# Fitting a minibinder to Treponema phosphoglycerate mutase

How does a small protein grip a surface that is partly oily and partly polar? This site on Treponema phosphoglycerate mutase, a glycolytic enzyme, mixes helical leucine and isoleucine with charged side chains and loops. Covering nonpolar groups pays, but covering polar groups costs them their water.

Target sequence: MDYKFIFLRHGRSLADDEGKHEGLYDSPLTEIGIRQAKNIVEILKSYDFDLIISSPLKRALQTAEIISKTLNIEIEVNDLFKERDNGILAGLTFEEAEIKYPEPKNQSIYRNFPCESGENEIQLNSRALLCINAILKKKPGKYLIVAHGKILNAIIKQILKMPIGNLNNSAVFRLKDTGYIEMDYYIKKNLWVLNKMEDRI

Starting binder: MNKVFKKQFKFKNPEAQERFEKLFDKFQEQLYEEVLKILAEGGEEETDKELEKKVNKKIEELEEEFIKQAEEELEKAEK

Predicted starting complex, target first:
Amino acid sequence: MDYKFIFLRHGRSLADDEGKHEGLYDSPLTEIGIRQAKNIVEILKSYDFDLIISSPLKRALQTAEIISKTLNIEIEVNDLFKERDNGILAGLTFEEAEIKYPEPKNQSIYRNFPCESGENEIQLNSRALLCINAILKKKPGKYLIVAHGKILNAIIKQILKMPIGNLNNSAVFRLKDTGYIEMDYYIKKNLWVLNKMEDRI
Amino acid sequence: MNKVFKKQFKFKNPEAQERFEKLFDKFQEQLYEEVLKILAEGGEEETDKELEKKVNKKIEELEEEFIKQAEEELEKAEK
Repeated sequence: MDYKFIFLRHGRSLADDEGKHEGLYDSPLTEIGIRQAKNIVEILKSYDFDLIISSPLKRALQTAEIISKTLNIEIEVNDLFKERDNGILAGLTFEEAEIKYPEPKNQSIYRNFPCESGENEIQLNSRALLCINAILKKKPGKYLIVAHGKILNAIIKQILKMPIGNLNNSAVFRLKDTGYIEMDYYIKKNLWVLNKMEDRI
Repeated sequence: MNKVFKKQFKFKNPEAQERFEKLFDKFQEQLYEEVLKILAEGGEEETDKELEKKVNKKIEELEEEFIKQAEEELEKAEK
């Protein structure tokens, strides 16, 4: 293979403990999240990565920093890998959001069309194409991508050429805290290979 | 302003709904192709930020066209 990618979701964040919508709400890792990041290093060390690419958000960057320190791998921060902007929901608890913005409004209004705040599905999936372009502009090698659930799902769906979908269909690659997906890319064949998906805690 | 917030399109009958869905599918296909074109033309010299700016501008243009067309379909369905 010419490229190996590990797409890693960050460790447990404070917003996870508080039951809050995150998106661009920039909470840090919890003590559990730090431990999760330290634990995943044992698996990741066998890959011998050339570079870590991280979202700028604290929960992702802290995860990347823990791995970088142990494995002595440089981090490049890239804003393209930040989470889906969920606009007005950011920082609200799930309960507050349900009261203020009932399910039909926040699903139907924000998913497929521009809104006053946040990213719709079109914007998210277009940013995922930019992410893929950015990682393939790097020299062939082994890359760890530390990011978030929605943006990583969008990236993988674009790699697999899955339709964006209308309001009535969906698929989800389940990535819990420090869950990851391993993929290889072969330039000459224009071939992606999904090697594994690991749903971790 | 209000257009952004009022983009829910309600159609009275199945035929109008079907035309809207075809229009949306066409818009998605057009957007995907235009984004790939921008990325291919960018080459090594354009930064990720420059490419993102171009892509976001294209999204706005195509969404504007789609919304206009969808509003026309809504007006037809209301007659």

None of these binders has been made or tested, and all structures and outcomes are computed.

Below, residues numbered 78 or higher belong to the target, and lower ones to the binder. The binder starts with F27, L31, Y32, V35 and L39 of its first helix lying along target I122, L129, L130 and N133. Its second helix supplies D48, which hydrogen-bonds to N78 and forms a salt bridge with K137. Each round alters the parent sequence, the best design so far, and is judged against it.

## Round 1: N2S, V4L, F5N, Q17E

Problem: After N2S, V4L, F5N and Q17E, is the binder predicted to attach better?

Solution: Yes, it attaches better in the model, and this becomes the parent sequence. The binder settles into a different position. In its N-terminal loop, F5 only grazes target Y110, whereas N5 hydrogen-bonds to N120 and the backbone of E116 and G118. S2 also bonds to N120, L4 makes glancing contact, and E17 stays clear. Small polar groups plausibly suit this target loop, though no replacement is isolated.

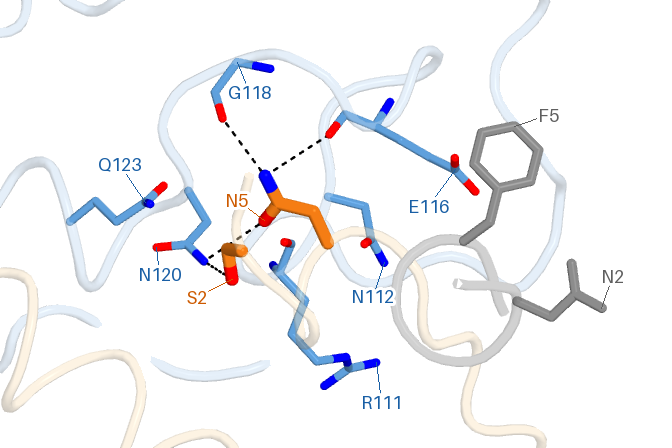
F5N and N2S near target E116, G118 and N120, with the old binder laid onto the new pose, old side chains gray, new ones orange and target residues blue. Only one of the repeated predictions is pictured each time, with dashes for its possible hydrogen bonds; some don't hold up in repeat predictions, and the text doesn't count them.

## Round 2: N5L, D25Y, E52D

Problem: Had the binder carried N5L, D25Y and E52D, would we expect a firmer hold?

Solution: No, the expected hold is far weaker. L5 rests against target E116, S117 and G118, but its side chain cannot make asparagine's hydrogen bonds, a likely cost. D52 keeps the contacts with L80 and L130, and position 25 still just brushes N166.

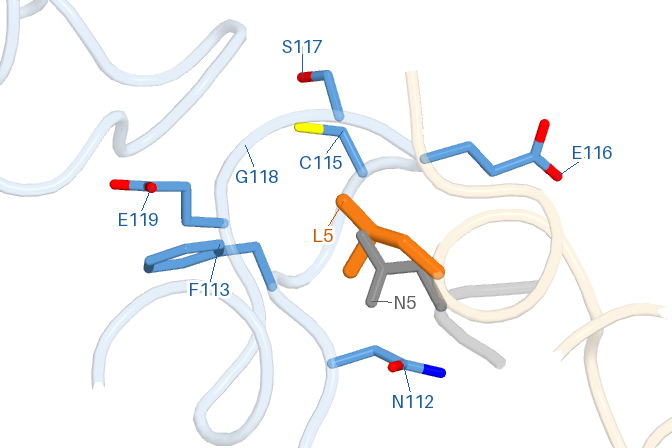
N5L beside target E116, S117 and G118.

## Round 3: F11I, F27V, V35I, E63Q

Problem: How do F11I, F27V, V35I and E63Q alter the predicted interaction?

Solution: It is diminished. I11 gains target I109 and I35 adds S126, but the smaller V27 no longer reaches I122. Both Q63 and the unchanged S2 lose the hydrogen bond to N120. These losses appear to outweigh the gains.

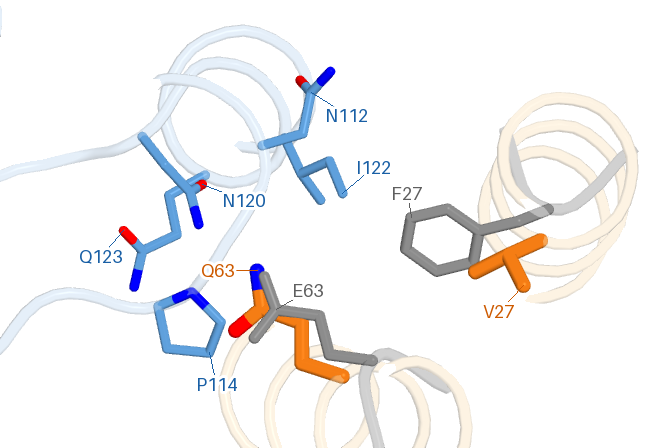
E63Q and F27V near target N120 and I122.

## Round 4: S2R, L4V, G43H, E52F

Problem: Does the modelled binder attach better after S2R, L4V, G43H and E52F?

Solution: No, it is predicted to attach far less well. In the parent sequence, S2 bonds to target N120 and E52 lies against L80 and L130. Bulkier residues might crowd either spot, but the variant has no reliable placement, so contacts cannot identify the cause.

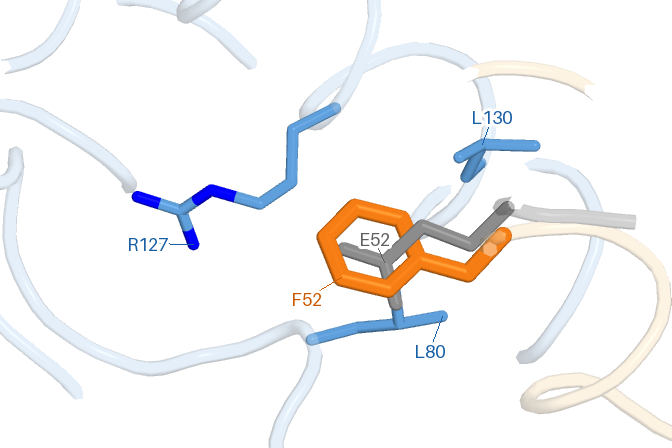
E52F with target L80, R127 and L130.

## Round 5: F24Y, L31V, Y32F

Problem: With F24Y, L31V and Y32F, would the binder hold on more firmly?

Solution: Yes, the prediction is a firmer hold, and this becomes the parent sequence. All three lie in the first helix. Position 24 switches from target I122 to Y110, while V31 retains I122. F32 keeps L129 and adds N125 and I164, perhaps because a ring without a hydroxyl settles more easily among nonpolar side chains. Credit belongs to the set.

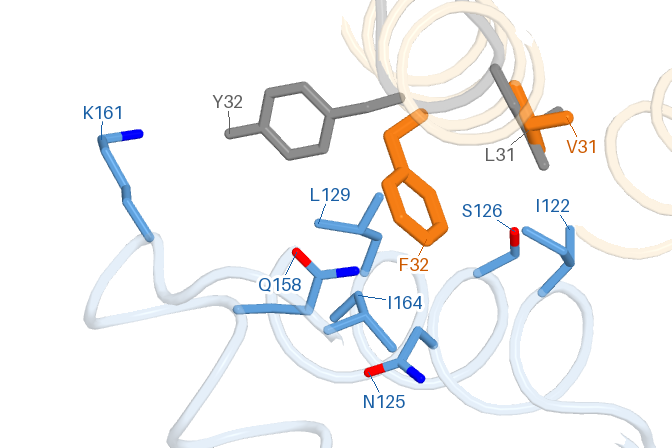
Y32F and L31V near target I122, N125, L129 and I164.

## Round 6: L39A, E52L, I59V

Problem: What do L39A, E52L and I59V do to the computed interaction?

Solution: They leave it about unaltered. A39 keeps target N133 but releases L129 and L130, and V59 only skims Q123. L52 adds R127 to L80 and L130, and N5 picks up N112. Gains may offset losses, or these contacts may matter little.

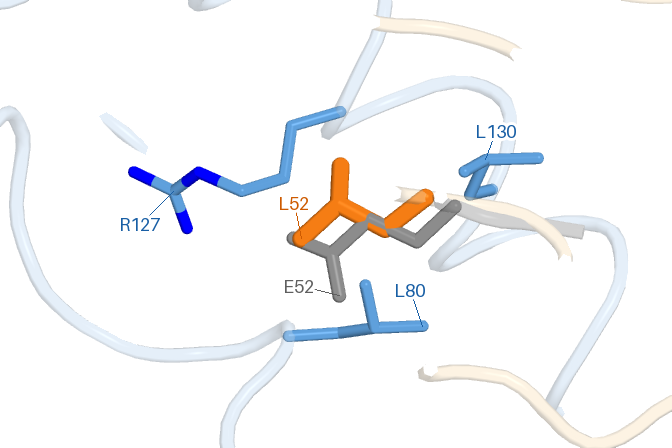
E52L among target L80, R127 and L130.

## Round 7: K7M, Q8L, F11H, L36Y

Problem: Can you say whether K7M, Q8L, F11H and L36Y improve predicted attachment?

Solution: No, the modelled binder attaches less well. L8 gains target Y110 and F113, Y36 keeps L129, and M7 stays clear. However, H11 loosens the contact with S108, S2 loses its N120 bond, and L39 leaves L130. New nonpolar contact seemingly fails to repay those losses.

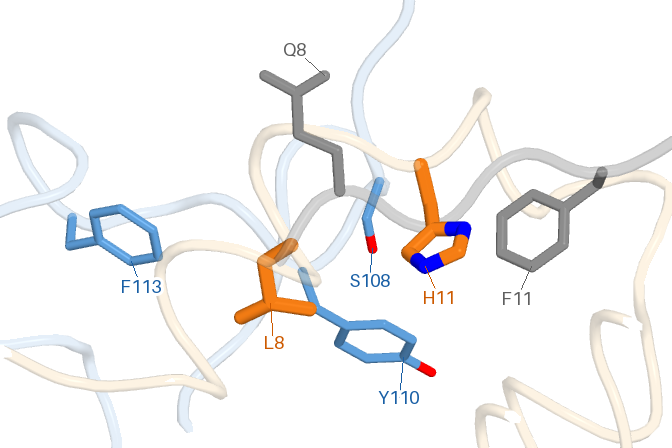
Q8L and F11H near target S108, Y110 and F113, with the old binder laid onto the new pose.

## Round 8: L4G, E17V, F20M, D25E

Problem: Had we made L4G, E17V, F20M and D25E, would the modelled grip be firmer?

Solution: No, less firm. M20 gives up the ring's contact with target Y110, while V17 and E25 offer little. S2 loses its bond to N120, and N5 its bond to E116. Flexible glycine between them may unsettle the loop.

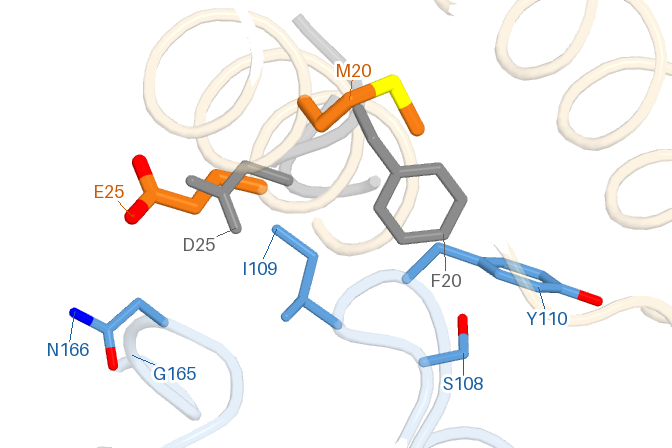
F20M and D25E near target I109, Y110 and N166.

## Round 9: K7V, L39A, E52L

Problem: State how K7V, L39A and E52L alter the predicted interaction.

Solution: It is essentially unaltered. Position 7 remains off the target. Again A39 releases L129 and L130 while L52 adds R127. Binder V35 now reaches S126 and L130, possibly covering for the shortened side chain.

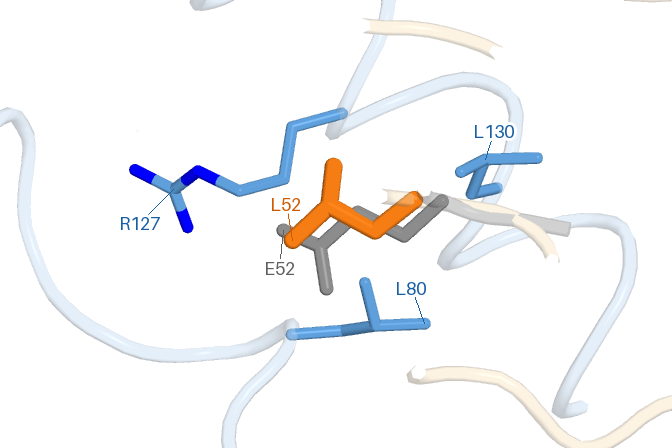
E52L beside target L80, R127 and L130.

## Round 10: S2L, Y24T, L39Y, D48Y

Problem: After S2L, Y24T, L39Y and D48Y, should the binder attach better?

Solution: No, far less well by prediction. Y48 lies against target N78, L80 and A134, but lacks aspartate's hydrogen bond to N78 and salt bridge with K137. L2 cannot keep serine's N120 bond, the binder moves, and N5 loses its G118 bond. T24 and Y39 form new hydrogen bonds, which apparently cannot compensate.

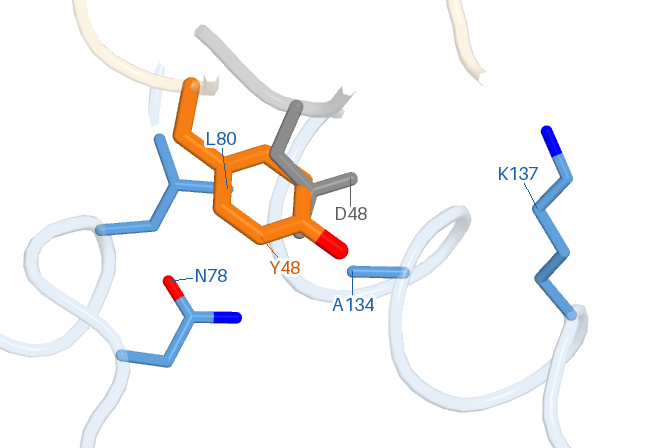
D48Y among target N78, L80, A134 and K137.

## Round 11: F27L, L36E, G43S

Problem: Would F27L, L36E and G43S give a firmer computed hold?

Solution: No, about as firm as before. L27 keeps target I122, which the shorter valine failed to reach, and S43 stays clear. E36 retains L129 and adds a salt bridge with K161. Such pairs often gain little, because both charges must shed water.

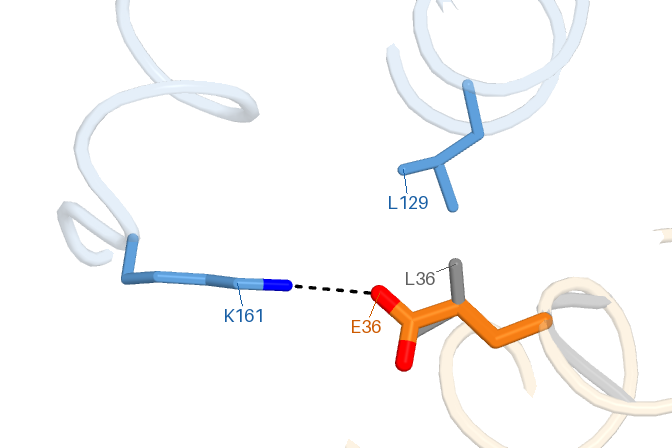
L36E beside target L129 and K161.

## Round 12: F32L, E44A, E52I

Problem: How does the modelled interaction respond to F32L, E44A and E52I?

Solution: It stays much the same. L32 preserves the contacts with target N125, L129 and I164 and adds Q158, suggesting that nonpolar bulk matters here more than aromaticity. I52 keeps L130 but drops L80, and A44 only brushes N133 and K137.

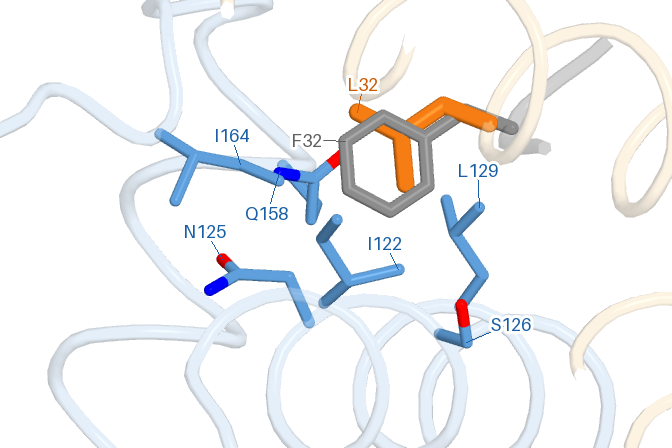
F32L among target N125, L129, Q158 and I164.

## Round 13: Q28A, L39A, I59V

Problem: Is attachment predicted to improve after Q28A, L39A and I59V?

Solution: No, it is about as before. The smaller side chains withdraw from target I122, L129, L130 and Q123, though binder Y24 now reaches I122. A39 is tolerated even without L52, so leucine at 39 seems dispensable.

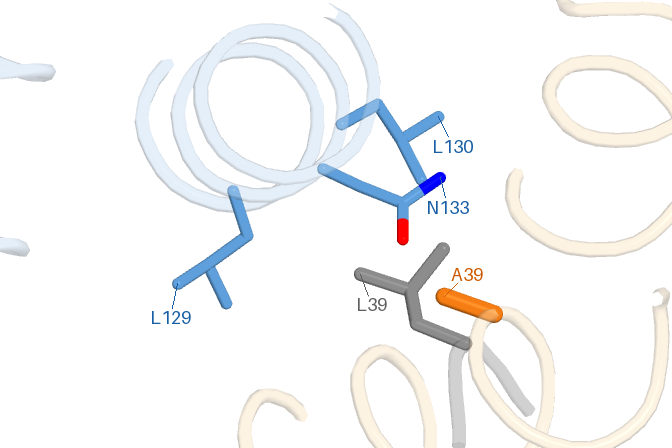
L39A near target L129, L130 and N133.

## Round 14: E21Y, Q28K, D48I

Problem: Had the binder received E21Y, Q28K and D48I, would it hold more firmly?

Solution: No, less firmly in the model. K28 gains a salt bridge with target E121 and a hydrogen bond to the I164 backbone, while position 21 trades Y110 for I109. I48 touches L80 and A134 but abandons N78 and K137. As in round 10, losing this aspartate is a plausible cause.

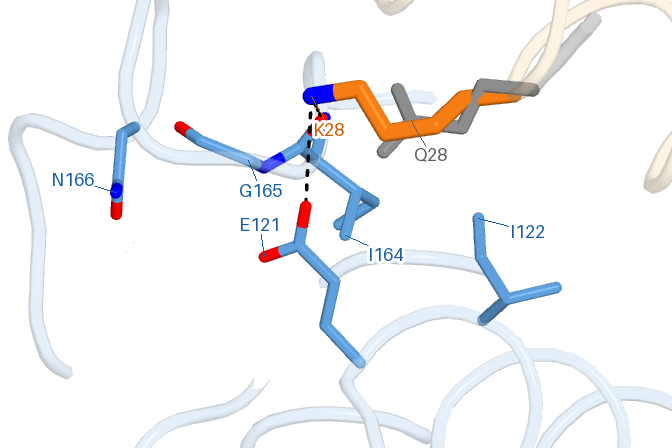
Q28K near target E121, I122 and I164.

## Round 15: N5F, K7I, E52L

Problem: State the predicted effect of N5F, K7I and E52L on the interaction.

Solution: It is greatly diminished. F5 lies against target F113, C115 and E116 without asparagine's hydrogen bonds, and binder F32 loses N125 and I164. I7 stays clear, and L52 makes the contacts it made in rounds 6 and 9. Since those rounds tolerate L52, suspicion falls on N5F.

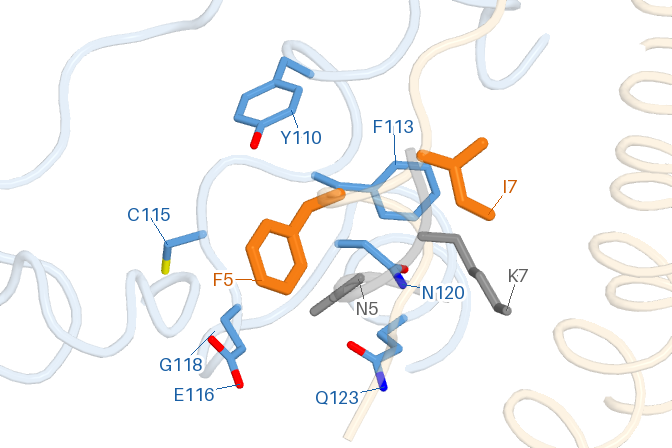
N5F and K7I near target F113, E116, G118 and N120.

## Round 16: M1H, D25V, L36I

Problem: After M1H, D25V and L36I, does the modelled binder attach better?

Solution: No, about as before. H1 keeps target S117, I36 keeps L129, and position 25 stays off the target. Unchanged contacts fit an unchanged prediction.

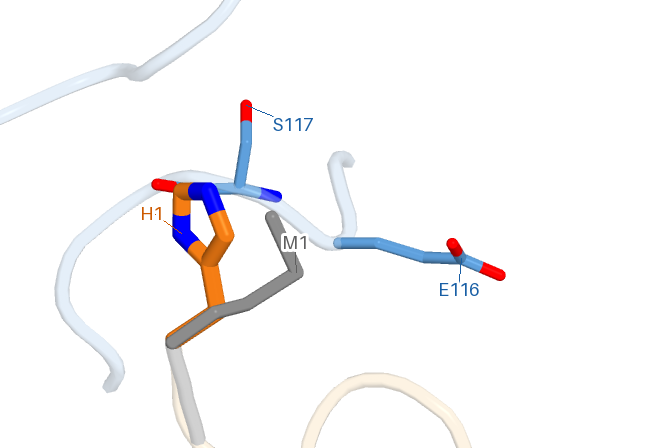
M1H beside target E116 and S117.

## What this target wants

The best design comes from round 5 and carries N2S, V4L, F5N, Q17E, F24Y, L31V and Y32F. Its interface is confidently modelled, and its predicted binding is far better than the start's.

Final binder: MSKLNKKQFKFKNPEAEERFEKLYDKFQEQVFEEVLKILAEGGEEETDKELEKKVNKKIEELEEEFIKQAEEELEKAEK

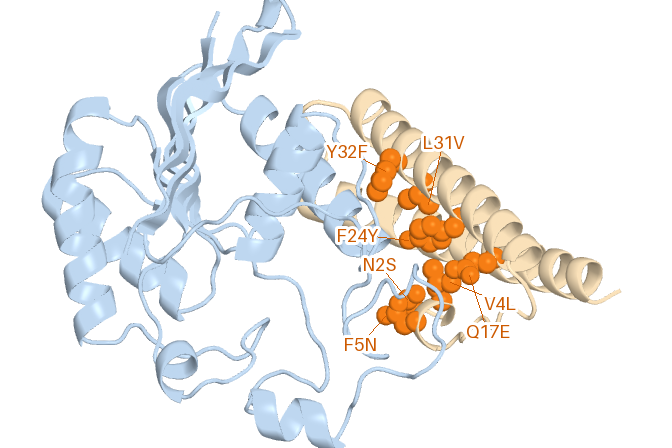
The final complex, with the target pale blue, the binder pale orange and side chains that differ from the start as orange spheres.

The predictions favor polar anchors flanking a nonpolar middle. At one end, binder N5 bonds to target N120 and the E116 and G118 backbone, while S2 and E63 also engage N120. At the other, D48 meets N78 and K137. Between them, the predictions favor aromatic residues at 20 and 24 against Y110, enough nonpolar reach at 27 for I122, and phenylalanine or leucine at 32 against L129 and I164. Positions 1, 36, 39 and 59 appear more forgiving, and 52 accepts leucine or isoleucine.

The predictions argue against hydrophobic replacements at 2, 5 and 48, and against buying extra contact at the expense of these anchors. Because replacements always come in groups, each single-position preference remains an inference.